Client: What is the target?

Consultant: A bacterial BolA family transcriptional regulator, or possibly one domain of it.

Client: The target sequence is: MTMQQVEVEAWVESALAGSSCTAEDLTGTSDHWRLRVSWNGFVGMSLLQQHRRVMDIMRPRMEGGGDGAVHAVEIHTKTEE

The starting antibody Fv, numbered sequentially along each chain, is: VH: QVQLQESGPGLVEPSGTLSLTCAVSGGSVSSNYFWTWVRQTPGTGLEWIGEILYNGISAYNPSLKSRVTISVDKSKNQFSLKLSSVIAADTAAYYCARGGENFPAAGYWGQGTLVTVSS VL: DIQMTQSPSSLSASVGDRVSITCRASQNIEKYPNWYQQKPGKAPKLLINAAGTRASGVPSRVSGSGSGTDFTLTISSLQSEDFATYYCQQTWLDPLTFGQGTKVEIK

Predicted starting complex, target first:
Amino acid sequence: MTMQQVEVEAWVESALAGSSCTAEDLTGTSDHWRLRVSWNGFVGMSLLQQHRRVMDIMRPRMEGGGDGAVHAVEIHTKTEE
Amino acid sequence: QVQLQESGPGLVEPSGTLSLTCAVSGGSVSSNYFWTWVRQTPGTGLEWIGEILYNGISAYNPSLKSRVTISVDKSKNQFSLKLSSVIAADTAAYYCARGGENFPAAGYWGQGTLVTVSS
Amino acid sequence: DIQMTQSPSSLSASVGDRVSITCRASQNIEKYPNWYQQKPGKAPKLLINAAGTRASGVPSRVSGSGSGTDFTLTISSLQSEDFATYYCQQTWLDPLTFGQGTKVEIK
Repeated sequence: MTMQQVEVEAWVESALAGSSCTAEDLTGTSDHWRLRVSWNGFVGMSLLQQHRRVMDIMRPRMEGGGDGAVHAVEIHTKTEE
Repeated sequence: QVQLQESGPGLVEPSGTLSLTCAVSGGSVSSNYFWTWVRQTPGTGLEWIGEILYNGISAYNPSLKSRVTISVDKSKNQFSLKLSSVIAADTAAYYCARGGENFPAAGYWGQGTLVTVSS
Repeated sequence: DIQMTQSPSSLSASVGDRVSITCRASQNIEKYPNWYQQKPGKAPKLLINAAGTRASGVPSRVSGSGSGTDFTLTISSLQSEDFATYYCQQTWLDPLTFGQGTKVEIK
């Protein structure tokens, strides 16, 4: 089981209302993703808290605790401005 | 299996620097995990000091933020804690820990090391 | 900071008893708290992670429940190895914070 790029982006965006997510397939195997998430709701969060929030969103789709559609993620976050 | 072991001086003079190292075996400090320091006293209980991610992003307890640094040494497969300007209240058992796979909960802990701040 | 308040602070129980420990967050948290077990002289051991899932090797008699601000750890049939101190921990917002602990003693 894997996710397509648009599915990954929608998964994140649906969990963070008003956010924008761009997903890049790092390996061409649709299971290693670079996520760039822009969201005004990150205001007031440390970079580590922002990372945790995105990791928690991905957890149901990850190996080791979810359905295994995603093996690894590389997370980059920023506040909208 | 991942194993963590704290090391460092057990006695630190007031105003000095507490410096501890956590050696990681059975895994890599560069892996996608949260690398964490926690301390414990009978009076204050468990207190999160801070943590660092595989990509170098760190966060610290605001109560300690001006005095604490957590860093990773990839060549030695270790991560470390430095706490400057120590006072008696910094006397505690210090633990290093690693989060579980794909979640931020600390699933692996070192055995802990007691550090005493005493003149 | 989010305070995690545990109750009771201690309890006495016998092998075979059902015990429940509560943890209340000072504000709504969007993640289930971690639960740890700690025995004297040892590091904490993870029981339940922030997804509400038992950690590897944790027996099915240990379970977690709750949402929002109120969370419960339940041990359905206490065994001799369950006498320990239990801590909850929130990981929703920095600083990450632990409850004060609940000591479960043999009766």

Where is the site?

Consultant: It covers the target's helical stretch from L47 to R59, nearby loops and a strand around V73. Structures and effects on binding are all computed, not measured, and may be mistaken.

Client: The start is our parent sequence, with no reliable pose to give contacts. Does light D to N at position 94 with L to I at position 96 hold the target more tightly?

Consultant: Seemingly not; the predicted grip loosens, and the pose stays uncertain.

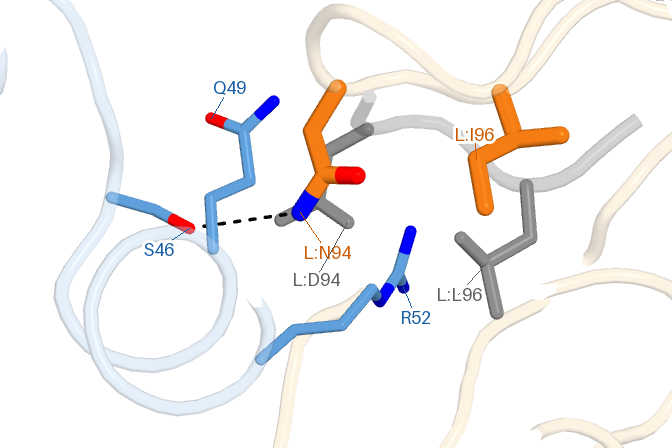
Light D to N at position 94 and L to I at position 96 with target S46, Q49 and R52; old side chains are gray, new ones orange and target residues blue. Dashes in these pictures mark polar contacts in a single prediction; the text counts only contacts that most of the models share.

Client: Gain, loss or no change from heavy L to Y at position 53, S to I at position 58 and F to W at position 103?

Consultant: A predicted loss. The bulkier side chains bring no settled pose.

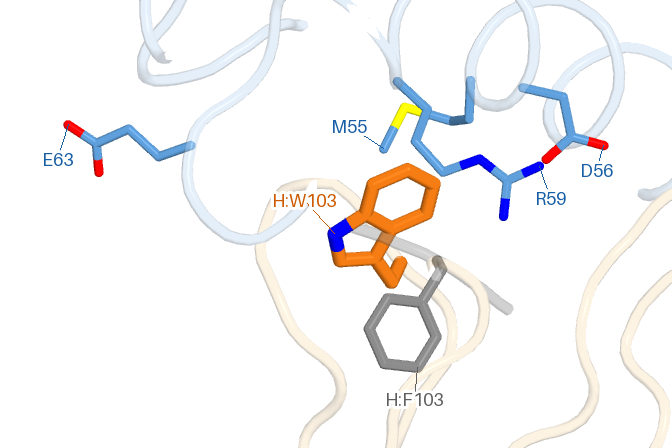
Heavy F to W at position 103 with target M55, D56 and R59.

Client: Briefly: heavy L to R at position 53, heavy A to P at position 59, light D to N at position 94, and binding?

Consultant: They are expected to impair it, with no trustworthy contacts to say why.

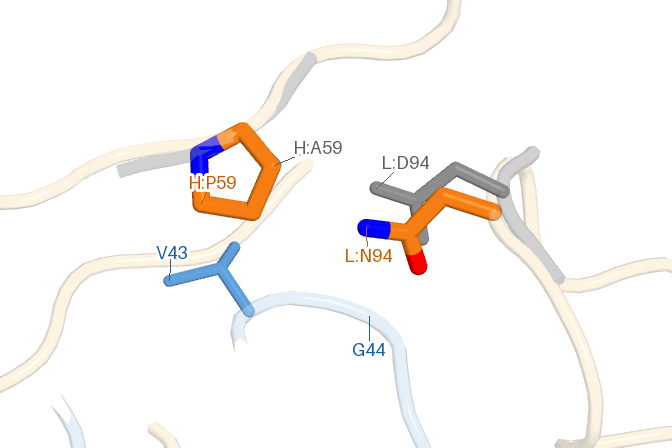
Light D to N at position 94 and heavy A to P at position 59 with target V43 and G44.

Client: Judge heavy S to A at position 58 with light D to N at position 94: does binding drop?

Consultant: Yes, in the prediction. The placement remains unresolved.

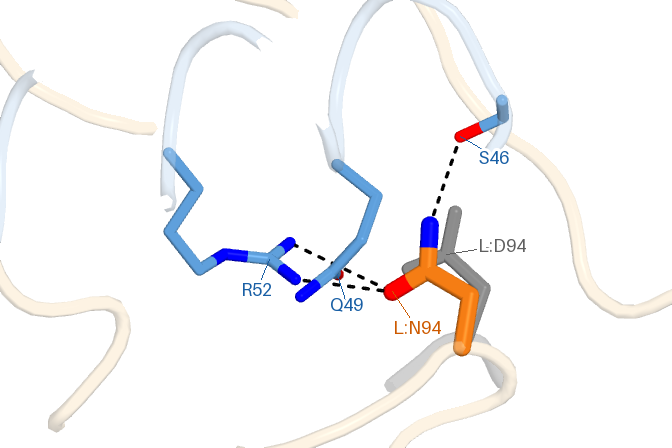
Light D to N at position 94 with target S46, Q49 and R52.

Client: Would heavy E to R at position 51 with N to W at position 102 bind better or worse than the parent sequence?

Consultant: Worse, as modelled. The charge reversal and added ring yield no dependable pose.

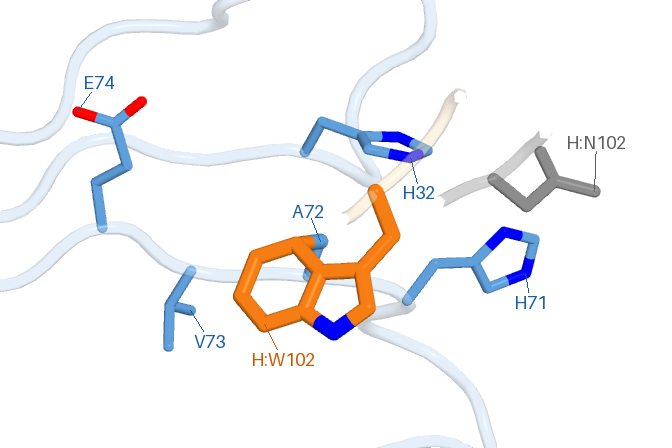
Heavy N to W at position 102 with target H32 and H71 to E74.

Client: Does heavy A to Y at position 59 with P to Y at position 104 tighten the hold?

Consultant: Apparently not; the computed hold weakens, and docking stays doubtful.

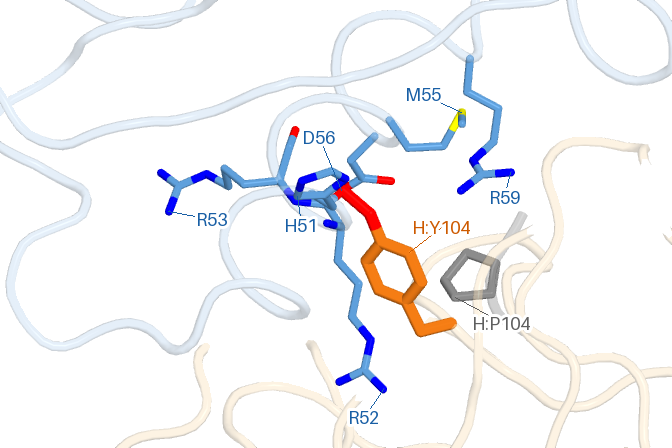
Heavy P to Y at position 104 with target R52, M55 and D56.

Client: Gain or loss from heavy F to H at position 34, L to A at position 53 and I to V at position 57?

Consultant: A computed loss. Hydrophobic surface shrinks, but without a credible pose the cause is open.

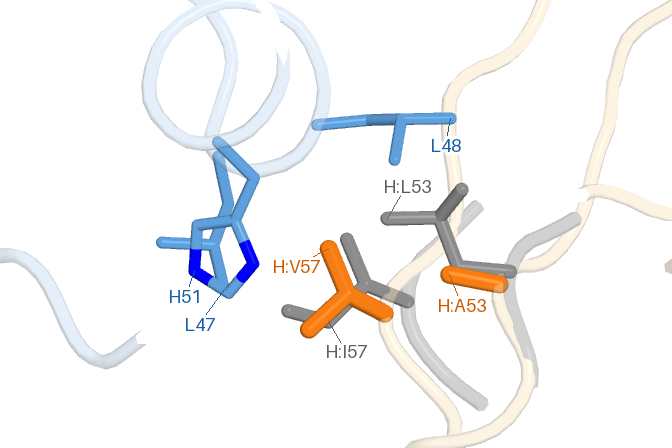
Heavy I to V at position 57 and L to A at position 53 with target L47, L48 and H51.

Client: What do heavy N to Y at position 102, F to Q at position 103 and P to S at position 104 do to binding?

Consultant: They greatly improve it in the prediction, and a well-defined pose appears. Heavy Y102 rests on target P60, while Q103 grazes D56. Heavy S104 lies against R52 and hydrogen bonds to D56 through backbone and side chain. Removing proline frees a backbone NH, which may help, though the credit belongs to the set. This becomes the parent sequence.

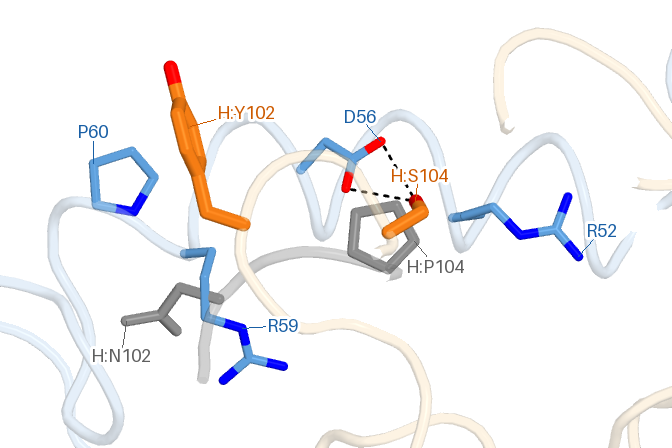
Heavy N to Y at position 102 and P to S at position 104 with target R52, D56, R59 and P60.

Client: Judge heavy I to M at position 57, heavy S to H at position 104 and light D to L at position 94. I57 touches target L47, L48 and H51; D94 meets S46 and Q49 and salt-bridges R52. Does binding drop?

Consultant: Yes, it is predicted to. Heavy M57 keeps the same partners, but heavy H104 and light L94 merely pack, without the hydrogen bonds or salt bridge. Those polar losses probably matter.

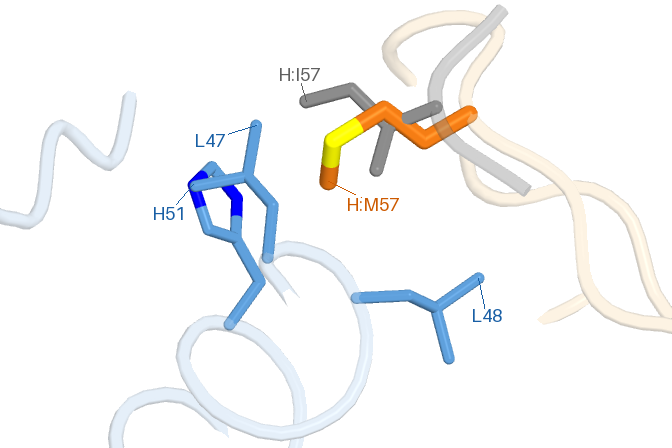
Heavy I to M at position 57 with target L47, L48 and H51.

Client: Heavy F34 sits against target L48, R52 and M55; light Y32 brushes R53 and D56. Better or worse with heavy F to Q at position 34 and light Y to I at position 32?

Consultant: Far worse, as computed. Heavy Q34 keeps only R52, and light I32 has no lasting contact. A polar amide likely covers L48 and M55 less well than a ring, though either replacement could contribute.

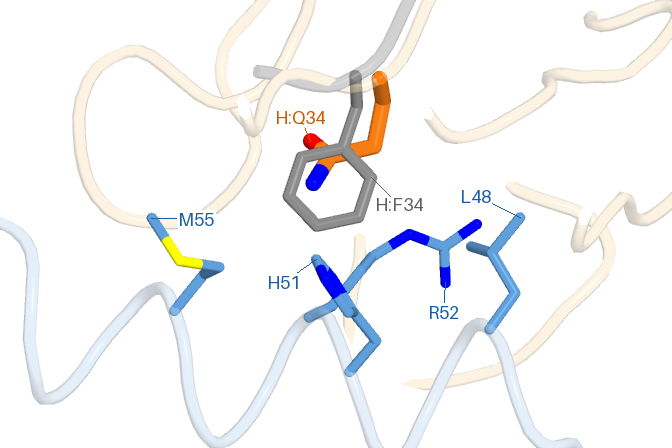
Heavy F to Q at position 34 with target L48, R52 and M55.

Client: Heavy E51 touches target L48 and salt-bridges R52, E101 skims D56, R59 and G64, and S104 bonds to D56. Does heavy E to N at position 51, E to A at position 101 and S to Q at position 104 grip more tightly?

Consultant: Seemingly not; the modelled grip loosens sharply and the pose becomes unreliable. Removing acids near arginines while enlarging the serine plausibly undoes the polar anchoring.

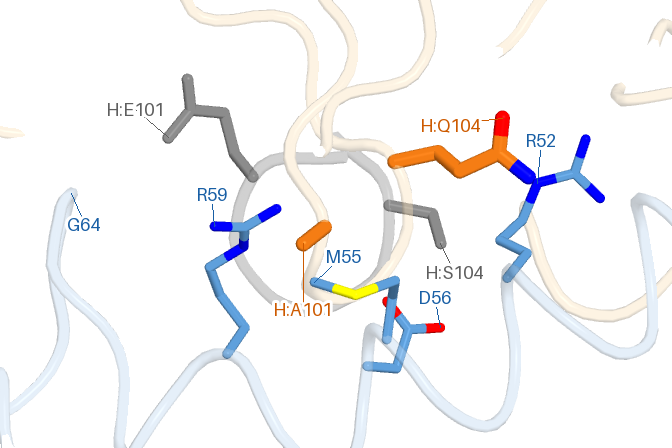
Heavy S to Q at position 104 and E to A at position 101 with target R52, D56 and R59.

Client: Gain or loss from heavy Y to W at position 102, light Y to K at position 32 and light D to E at position 94? The old residues chiefly meet target P60, R53 and R52, respectively.

Consultant: A predicted loss. Light E94 keeps its partners and adds bonds to Q49; light K32 makes no stable contact. Heavy W102 reaches M55, R59 and I75, while heavy N32 loses M55, R59 and M62. The larger ring may displace it.

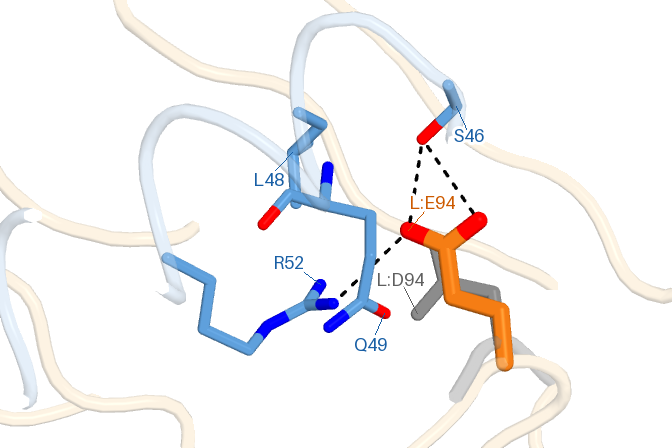
Light D to E at position 94 with target S46, Q49 and R52.

Client: Briefly: heavy S to T at position 104, light Y to P at position 32, and binding? Both old residues reach target D56, the tyrosine only faintly.

Consultant: Severely impaired, the prediction says. Heavy T104 retains R52 but loses the D56 bonds, and light P32 sits clear. Heavy Y102 moves onto M55, M62 and V73, and heavy N32 again loses contacts. Even an added methyl may disturb this loop, but the proline could share the blame.

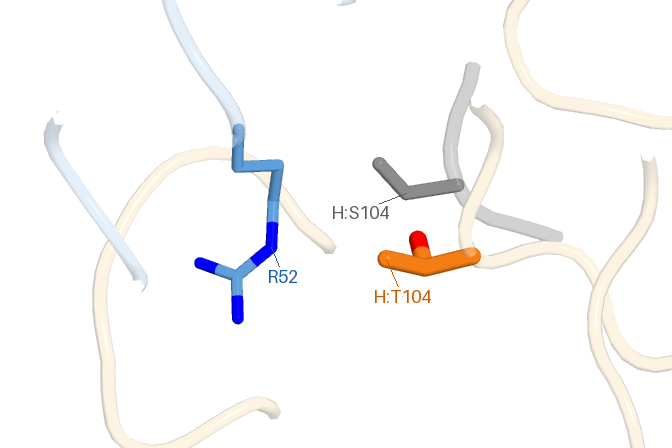
Heavy S to T at position 104 with target R52.

Client: Judge heavy G to D at position 99 with Y to F at position 102. G99 has no consistent partner; Y102 touches target P60. Does binding drop?

Consultant: No, predicted binding climbs. Heavy D99 salt-bridges R52, and F102 rests on G65. Heavy Q103 now packs against D56, and light W92 gains a backbone bond to Q49. Charge pairing is a likely reason, though neither replacement is isolated. This becomes the parent sequence.

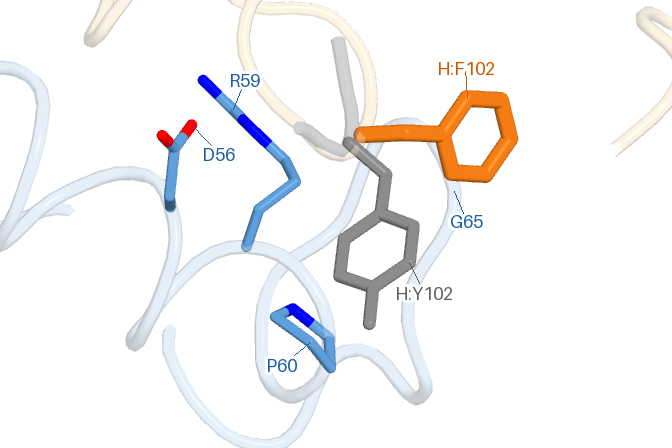
Heavy Y to F at position 102 with target R59, P60 and G65.

Client: Better or worse with heavy N to S at position 32, heavy F to Y at position 102 and light L to Q at position 93? N32 touches target M55 and M62 and bonds to R59 and V73; F102 meets G65; L93 grazes M45, Q49 and R53.

Consultant: Much worse, as modelled. Heavy S32 loses only M62, heavy Y102 returns to P60, and light Q93 packs against Q49. These modest shifts do not explain so large a fall.

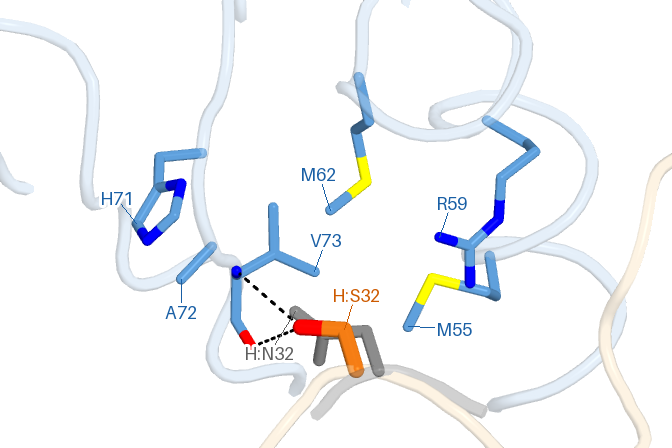
Heavy N to S at position 32 with target M55, R59, M62 and V73.

Client: Heavy D99 pairs with target R52, and G100's backbone bonds to R59. Does heavy D to G at position 99 with G to I at position 100 hold more tightly?

Consultant: Seemingly not; the predicted hold slackens. Both interactions vanish, and heavy N32 loses M55, R59 and M62 as F102 moves onto the latter two. Besides the lost charge, branched isoleucine may resist a loop shape that glycine allows.

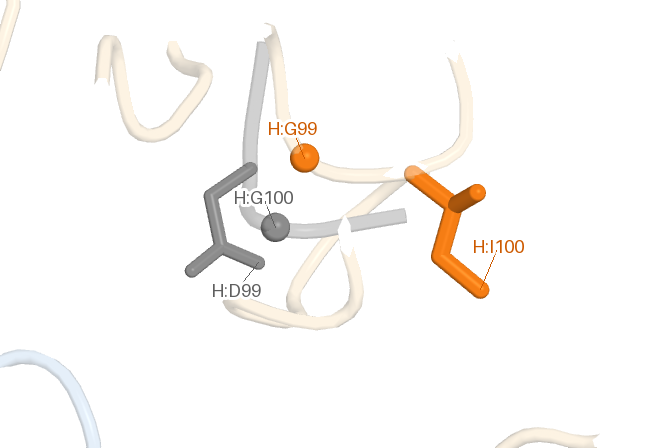
Heavy G to I at position 100 and D to G at position 99.

Client: Gain or loss from heavy A to S at position 59 and S to Y at position 104? A59 touches target L48; S104 meets R52 and D56.

Consultant: A computed loss. Heavy S59 keeps L48. Heavy Y104 bonds to the backbone of R52 and R53 but only packs against D56, probably a poor trade.

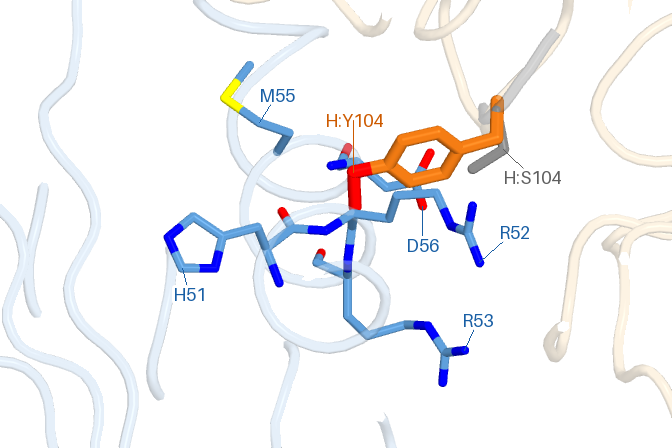
Heavy S to Y at position 104 with target R52, R53 and D56.

Client: Which design is best overall?

Consultant: The one carrying heavy D99, F102, Q103 and S104, predicted to bind far better than the start: VH: QVQLQESGPGLVEPSGTLSLTCAVSGGSVSSNYFWTWVRQTPGTGLEWIGEILYNGISAYNPSLKSRVTISVDKSKNQFSLKLSSVIAADTAAYYCARDGEFQSAAGYWGQGTLVTVSS VL: DIQMTQSPSSLSASVGDRVSITCRASQNIEKYPNWYQQKPGKAPKLLINAAGTRASGVPSRVSGSGSGTDFTLTISSLQSEDFATYYCQQTWLDPLTFGQGTKVEIK

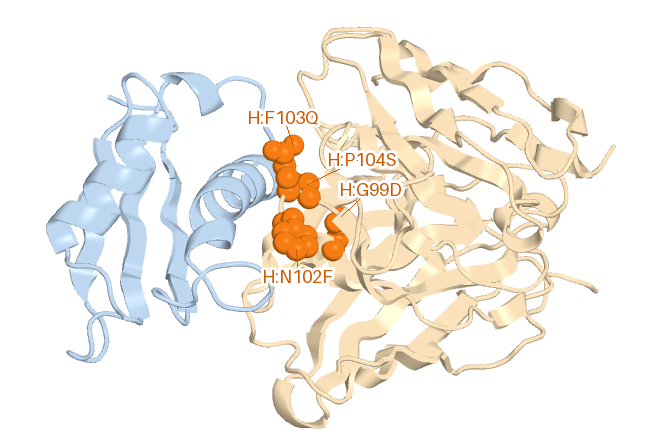
The final complex, target pale blue and binder pale orange, with side chains that differ from the start as orange spheres.

Client: What does this target want from a binder?

Consultant: The predictions favor acids at heavy 51 and 99 for target R52, and a small serine at heavy 104 to hydrogen bond with D56, beside heavy Q103. They favor nonpolar cover from heavy F34, L53, I57 and A59 across target L47, L48, H51 and M55. Heavy N32, Y33 and G100 engage R59, heavy F102 meets G65, and light W92 and D94 bond along S46, Q49 and R53.

They disfavor enlarging heavy 100 or 104, removing those acids or the heavy 34 ring, and shifting heavy 102 onto N32's partners. Every variant combines replacements, so each single-position preference remains an inference.